Our target is a small RNA 2'-O-methyltransferase from Alphaproteobacteria, or possibly one domain of it. The site we are looking at brings together its N-terminus and the adjoining helix, a hydrophobic helical patch, and a loop rich in glycine and proline.

Here is the target: MSTELHLARLDQLVADILALGARSVLDMGCGDGVLILELLKYPVIEKLAGMDVGEEAIRRLRQTLSALPQKDRDRVTLAKGSMLDADQRWQGFDLAVMLETIEHLDPADLSRLERRLFHDFAPRWIIITTPNSEFNDLLGVPPHRFRHPDHRFEWDRARFAAWARGVAKRHGYAVDLKPLGGAHPLLGGPSQMALFARISPLDQE

And here is the starting minibinder, 72 residues long: MTFKEMEQIIRDSGGNLTEKEFEKYLKEFVDDEAEFYKKKLNLSPGEYKKLYKELYKYWKEQFSTGQKYARR

Modelled complex:
């Protein structure tokens, strides 16, 4: 995936996040912190956290943050860790985001992720993005290969929608699905997004 | 023209293709993609014309944004 198309998806994501009105954001699988660094530009986001299993990615992000004003650094908490682990630090966020990350998990771990994110952490909103396998031929990905060697799966739109709707129903979330990276007339986007909103206890009454 | 070739053209220019250059390359890209779908889906002339307009609009937006980000 080219850097230019990746950056275009970032703009759409940031706009969607700001439109939600989230004041705290947990970036699950934050990598080098591309989203965190962009969200820091918006003072309405009062609290940011990032976690990633990659020690080098976290180290590089800490280094990048060290060059920023202390006011910005104080808004960010980083941890090396797995999103599959129970961790009370990740409760209480308005929004949790998992960008281009779920496809790196073993399929057998999806139910444990579901429990952590949707049951244990249970933020008001959840955004999950993942590659849209229907776009692969256009991007020049060889047949029978994934877009990246570290991917464990890549879903077409129907498969991701079925998964997302099932998860939302099981945990009391509404879900909206849309393309990420524009809407190609035949293929959707190079990535796909699920936006989950927790159903209010008042609505449950 | 392939997606990777168009990406490289934008990157080599530093996101600074002129409007004329950009539209030339965009047309070359969309022509090839639309022709691929015309054959694959056996499109009628009317279906082809409609798809072409939609592809052109989509890729103009994507590659215009790509130019902005390449200038950073």
């Amino acid at each position: 995936m080219s850097t230019e198309l990746h950056l275009a998806r970032l703009d759409q994501l940031v706009a969607d996040i700001l439109a939600l009105g989230a004041r705290s954001v947990l970036d699950m699988g934050c990598g080098d912190g591309v989203l965190i660094l962009e969200l820091l530009k918006y003072p309405v986001i009062e609290k940011l956290a990032g976690m990633d299993v990659g020690e080098e990615a976290i180290r590089r992000l800490r280094q990048t943050l060290s060059a920023l004003p202390q006011k910005d650094r104080d808004r960010v908490t980083l941890a090396k860790g797995s999103m599959l682990d129970a961790d009370q630090r990740w409760q209480g966020f308005d929004l949790a985001v998992m960008l281009e990350t779920i496809e790196h998990l073993d399929p057998a771990d999806l139910s444990r992720l579901e429990r952590r994110l949707f049951h244990d952490f249970a933020p008001r909103w959840i955004i999950i993005t993942t590659p849209n396998s229907e776009f692969n031929d256009l991007l020049g990905v060889p047949p029978h290969r994934f877009r990246h060697p570290d991917h464990r799966f890549e879903w077409d739109r129907a498969r991701f929608a079925a998964w997302a709707r099932g998860v939302a129903k099981r945990h009391g979330y509404a879900v909206d699905l849309k393309p990420l990276g524009g809407a190609h007339p035949l293929l959707g986007g190079p990535s796909q997004m699920a936006l989950f909103a927790r159903i209010s206890p008042l609505d449950q009454e | 023209m392939t997606f990777k070739e168009m990406e490289q053209i934008i990157r080599d220019s530093g996101g600074n293709l002129t409007e004329k250059e950009f539209e030339k390359y965009l047309k070359e890209f969309v022509d090839d993609e639309a022709e691929f779908y015309k054959k694959k889906l056996n499109l009628s002339p009317g279906e082809y014309k409609k798809l072409y307009k939609e592809l052109y609009k989509y890729w103009k937006e994507q590659f215009s944004t790509g130019q902005k980000y390449a200038r950073r």

Every structure and outcome we discuss is computed, not measured.

The binder's third helix lies against the target loop from G181 to L186 and reaches F135, L138 and the N-terminal helix. Its first two helices add further contacts. Each trial modifies the best design so far, which we call the incumbent.

## Trial 1: Y58→N and Y69→P

We begin with two tyrosines in the binder's third helix. Y58 rests against target F135 and G182 through H184, and hydrogen-bonds to the G181 backbone. Y69 touches target L7 and hydrogen-bonds to D11.

The variant is a far poorer predicted binder, with no reliable placement on the target. Losing both rings probably hurts, and proline may disturb the helix, but we cannot separate these effects.

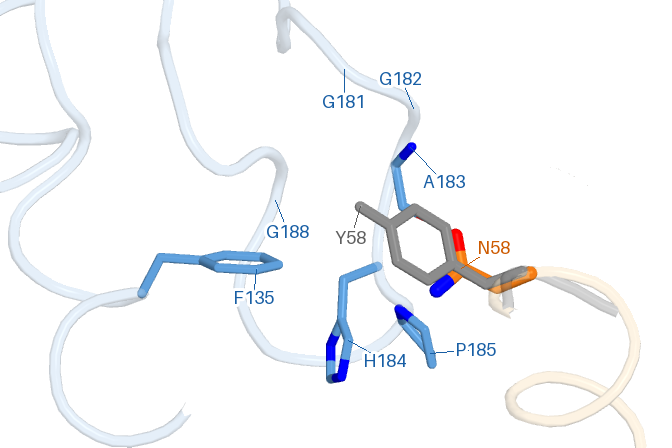
Y58→N overlaid on the earlier pose, with the old side chain gray, the new one orange, and target residues including F135, G181 and H184 blue. Each close-up shows one of several predicted models, with close polar atoms joined by dashes; the text counts only contacts that most of the models share.

## Trial 2: E7→W

In the binder's first helix, E7 hydrogen-bonds to target S2 but sits near the like charge of target E4. Tryptophan here is predicted to impair binding severely, and the pose becomes uncertain. Any relief of repulsion seems outweighed by the lost hydrogen bond or the added bulk.

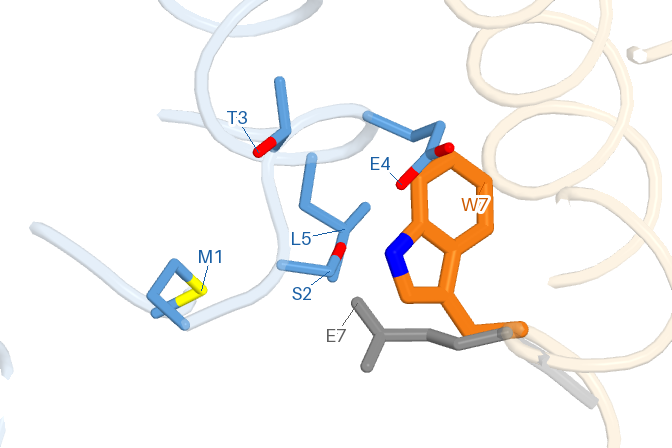
E7→W overlaid on the earlier pose, beside target M1 through L5.

## Trial 3: Y58→S

Now binder Y58 changes alone, giving up the ring that meets target F135 and the loop. The result is far inferior by the score, and no dependable pose emerges. Serine, like asparagine, is presumably too short to fill that space and reach the G181 backbone.

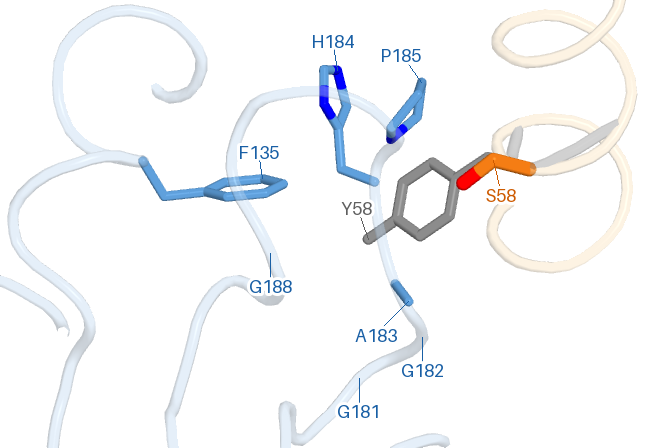
Y58→S overlaid on the earlier pose, near target F135 and G181 through P185.

## Trial 4: L41→F

L41, in the binder's second helix, only grazes target L186. Phenylalanine makes a much poorer predicted binder that cannot be placed with confidence. So slight a contact hardly explains this; perhaps the ring disrupts the binder's own packing.

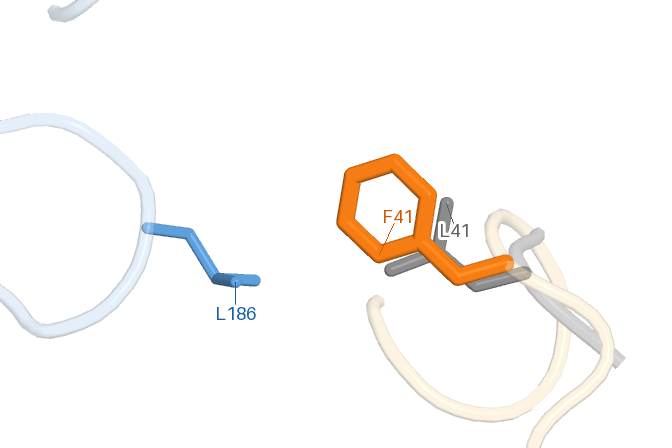
L41→F overlaid on the earlier pose, beside target L186.

## Trial 5: L51→E

In the third helix, binder L51 nestles against target P185 and L186. The substitution is predicted to impair binding greatly, leaving no trustworthy pose. A likely reason is the cost of pressing a charged group against two nonpolar side chains.

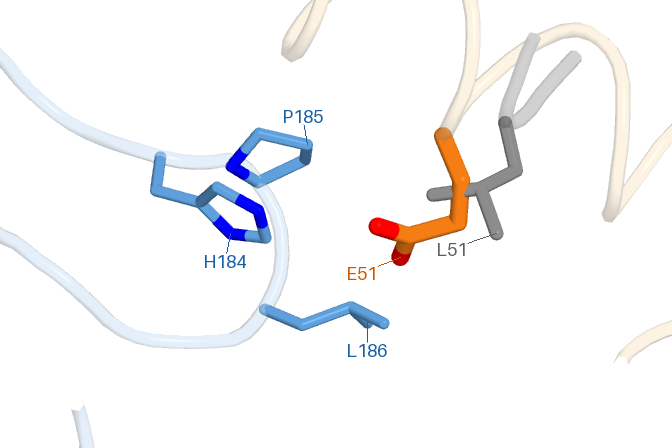
L51→E overlaid on the earlier pose, facing target H184, P185 and L186.

## Trial 6: E54→R

One helical turn along, binder E54 leans on target P185. With arginine the design is far inferior by the score, so the starting sequence remains our incumbent. R54 still touches P185, and binder Y58 now does too. These contacts do not explain the drop.

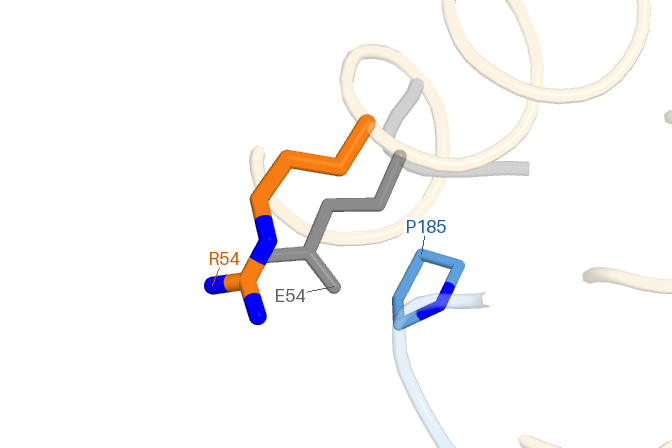
E54→R beside target P185.

## Trial 7: R11→H

R11, in the binder's first helix, makes only glancing contact with target E4. Histidine is predicted to improve binding, and this variant becomes the incumbent.

H11 itself still just brushes E4. Elsewhere, binder F3 gains contact with target M1, Y58 with P185, and A70 with E4, while binder E7 is no longer close to E4's negative charge. The benefit may therefore come indirectly, from a small resettling of the interface.

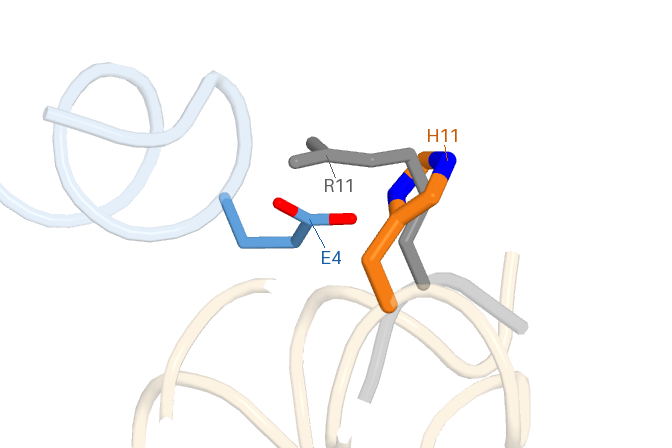
R11→H beside target E4.

## Trial 8: L55→H

Binder L55 sits in the third helix against target H184 and P185. This time we get a far poorer predicted binder. H55 touches P185 and L186 instead, and binder L51 loses its hold on both. The polar ring appears to displace a useful hydrophobic neighbor.

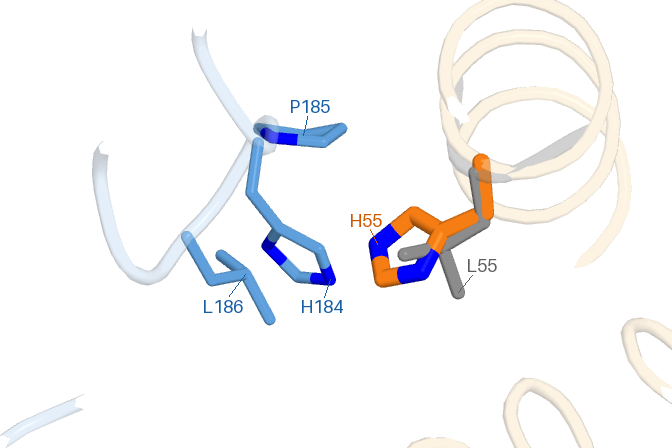
L55→H with target H184, P185 and L186.

## Trial 9: F3→Y and Y69→R

In the incumbent, F3 of the first helix contacts target M1, L138 and L139. Binder Y69 lies along target E4, L7, A8 and D11, hydrogen-bonding to the last. Together, the substitutions are predicted to impair binding sharply.

The binder shifts. Y3 now hydrogen-bonds to the backbone of target S111 and touches E114, R115 and H171. R69 finds no consistent partner, and binder E7 loses target S2. Either substitution could have loosened an anchor of the original pose.

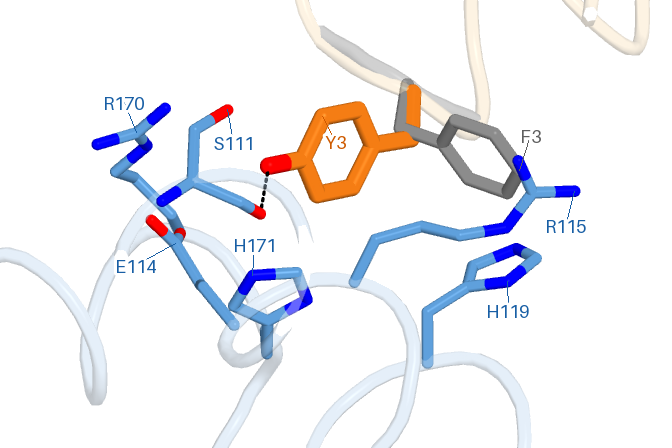
F3→Y with the old binder overlaid on the new pose, near target S111, E114, R115 and H171.

## Trial 10: L51→Y

We return to binder L51, which covers target P185 and L186. By the score, tyrosine is far inferior, and its complex has no convincing arrangement. Taken with glutamate, this suggests that the position needs both leucine's nonpolar character and its moderate size.

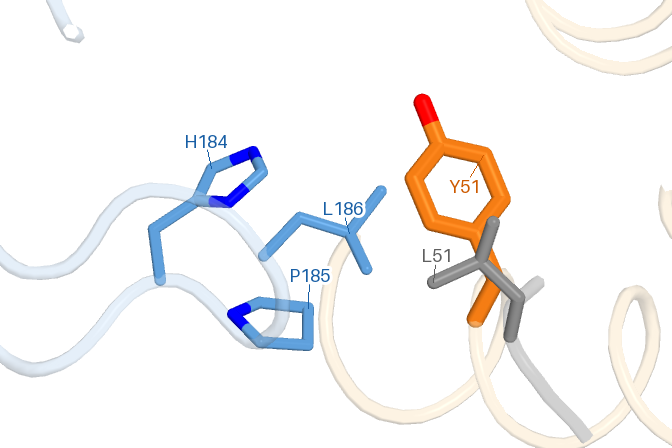
L51→Y overlaid on the earlier pose, facing target H184, P185 and L186.

## Trial 11: E7→W

This substitution comes up again, now with H11 present. Binder E7 touches target M1 and hydrogen-bonds to both the side chain and backbone of S2. Tryptophan again gives a much poorer predicted binder without a settled pose. It probably cannot replace a carboxylate that accepts those hydrogen bonds.

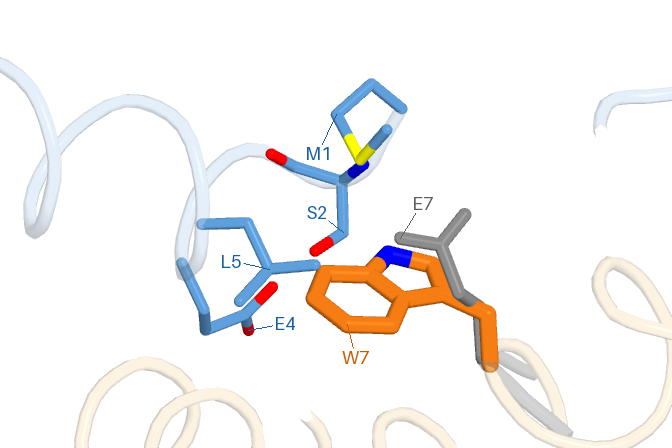
E7→W overlaid on the earlier pose, near target M1, S2, E4 and L5.

## Trial 12: E54→K

Binder E54, still resting on target P185, now becomes lysine. The variant is superior by the score, so we carry K54 forward with H11.

K54 keeps the P185 contact, and binder Y37 gains one with target H184. Positive charge alone is an unlikely explanation, since arginine fared so badly. Lysine's smaller tip may fit better, although arginine was tried before H11 was present.

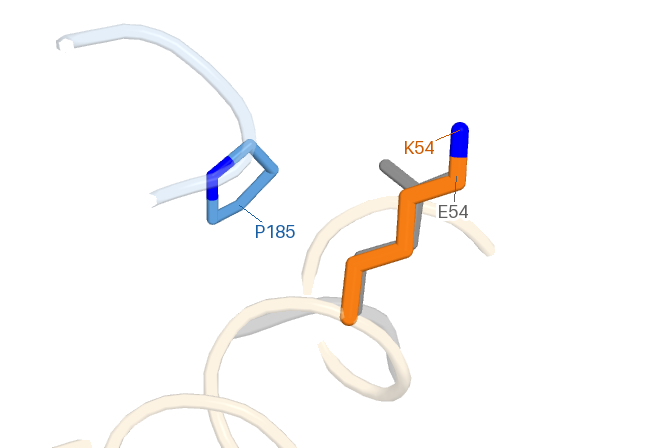
E54→K beside target P185.

## Trial 13: Y37→H and G66→A

Y37, in the binder's second helix, contacts target H184 and L186, while G66 in its third scarcely reaches target E4 and L5. The pair yields a better predicted binder, and both substitutions enter the incumbent.

H37 keeps only the L186 contact, A66 settles against L5, and binder H11 now hydrogen-bonds to E4. Alanine may steady the helix and fill a small gap, but neither substitution is tested alone, so we cannot assign the credit.

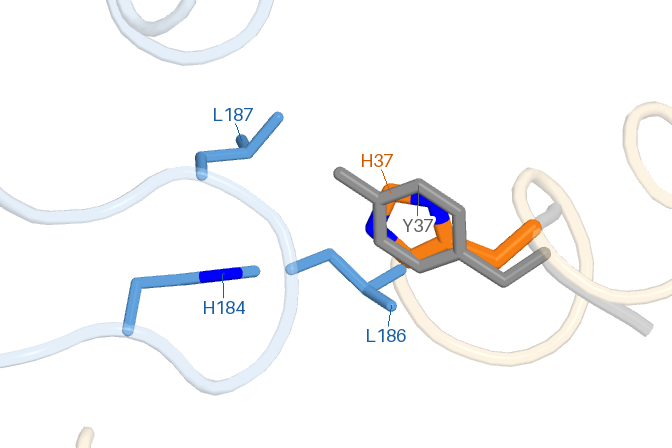
Y37→H with target H184, L186 and L187.

## Trial 14: K4→F and A66→L

K4, in the binder's first helix, lightly touches target L139 and G140, and binder A66 sits against target L5. The combination is inferior by the score and is set aside. F4 makes no lasting target contact, while L66 reaches both E4 and L5. An exposed aromatic ring or crowding at position 66 could be responsible.

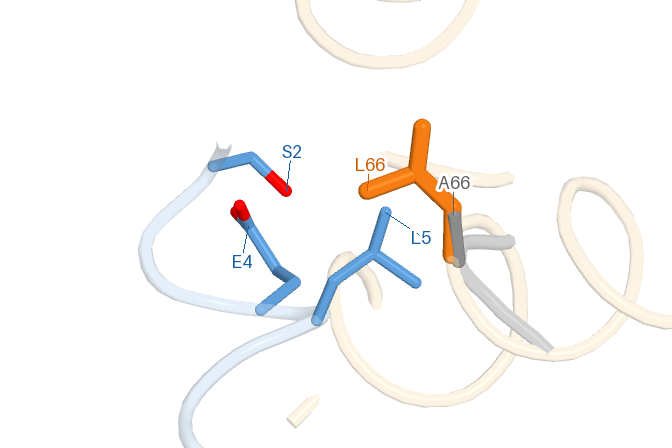
A66→L near target S2, E4 and L5.

## Trial 15: Q62→N

Binder Q62, in the third helix, skims target L5, G181 and G182. Shortening it to asparagine is predicted to impair binding, so glutamine stays. N62 actually makes fuller contact with L5, which leaves the decline without a clear explanation.

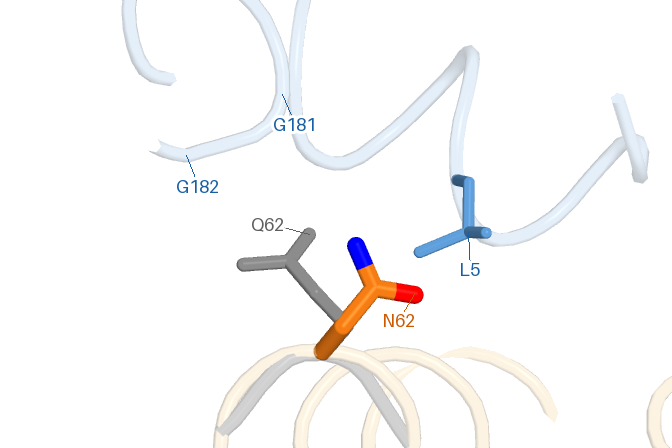
Q62→N among target L5, G181 and G182.

## What this target wants

The overall best design carries R11→H, Y37→H, E54→K and G66→A. It is a far better predicted binder than the start, with a confidently modelled interface.

Here is its sequence: MTFKEMEQIIHDSGGNLTEKEFEKYLKEFVDDEAEFHKKKLNLSPGEYKKLYKKLYKYWKEQFSTAQKYARR

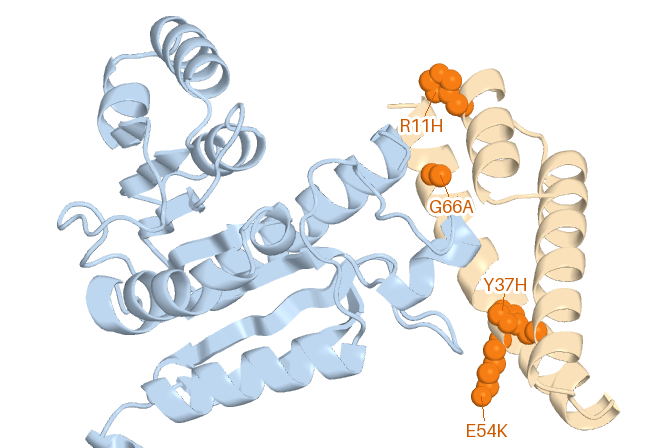
The final complex, with the target pale blue, the binder pale orange, and side chains that differ from the start as orange spheres.

So what do the predictions favor? At the center, they favor aromatic packing: binder Y58 spans target F135 and the loop while hydrogen-bonding to G181, and W59, never varied, covers F135, L138 and H184. Beside them, leucines at binder positions 51 and 55 suit the surface around target P185, and lysine is preferred at 54.

Around the target's N-terminus, the favored binder keeps F3 against L5 and L139, with hydrogen bonds from its E7 to target S2, H11 to E4, and Y69 to D11. Binder R72 adds a salt bridge to D11. A small alanine at 66 and histidine at 37 are supported as a pair.

The predictions argue against shortening binder residues 58 or 62, placing large rings at 7, 41 or 51, and making 51 or 55 polar. They also caution against treating similar residues, such as lysine and arginine at 54, as interchangeable.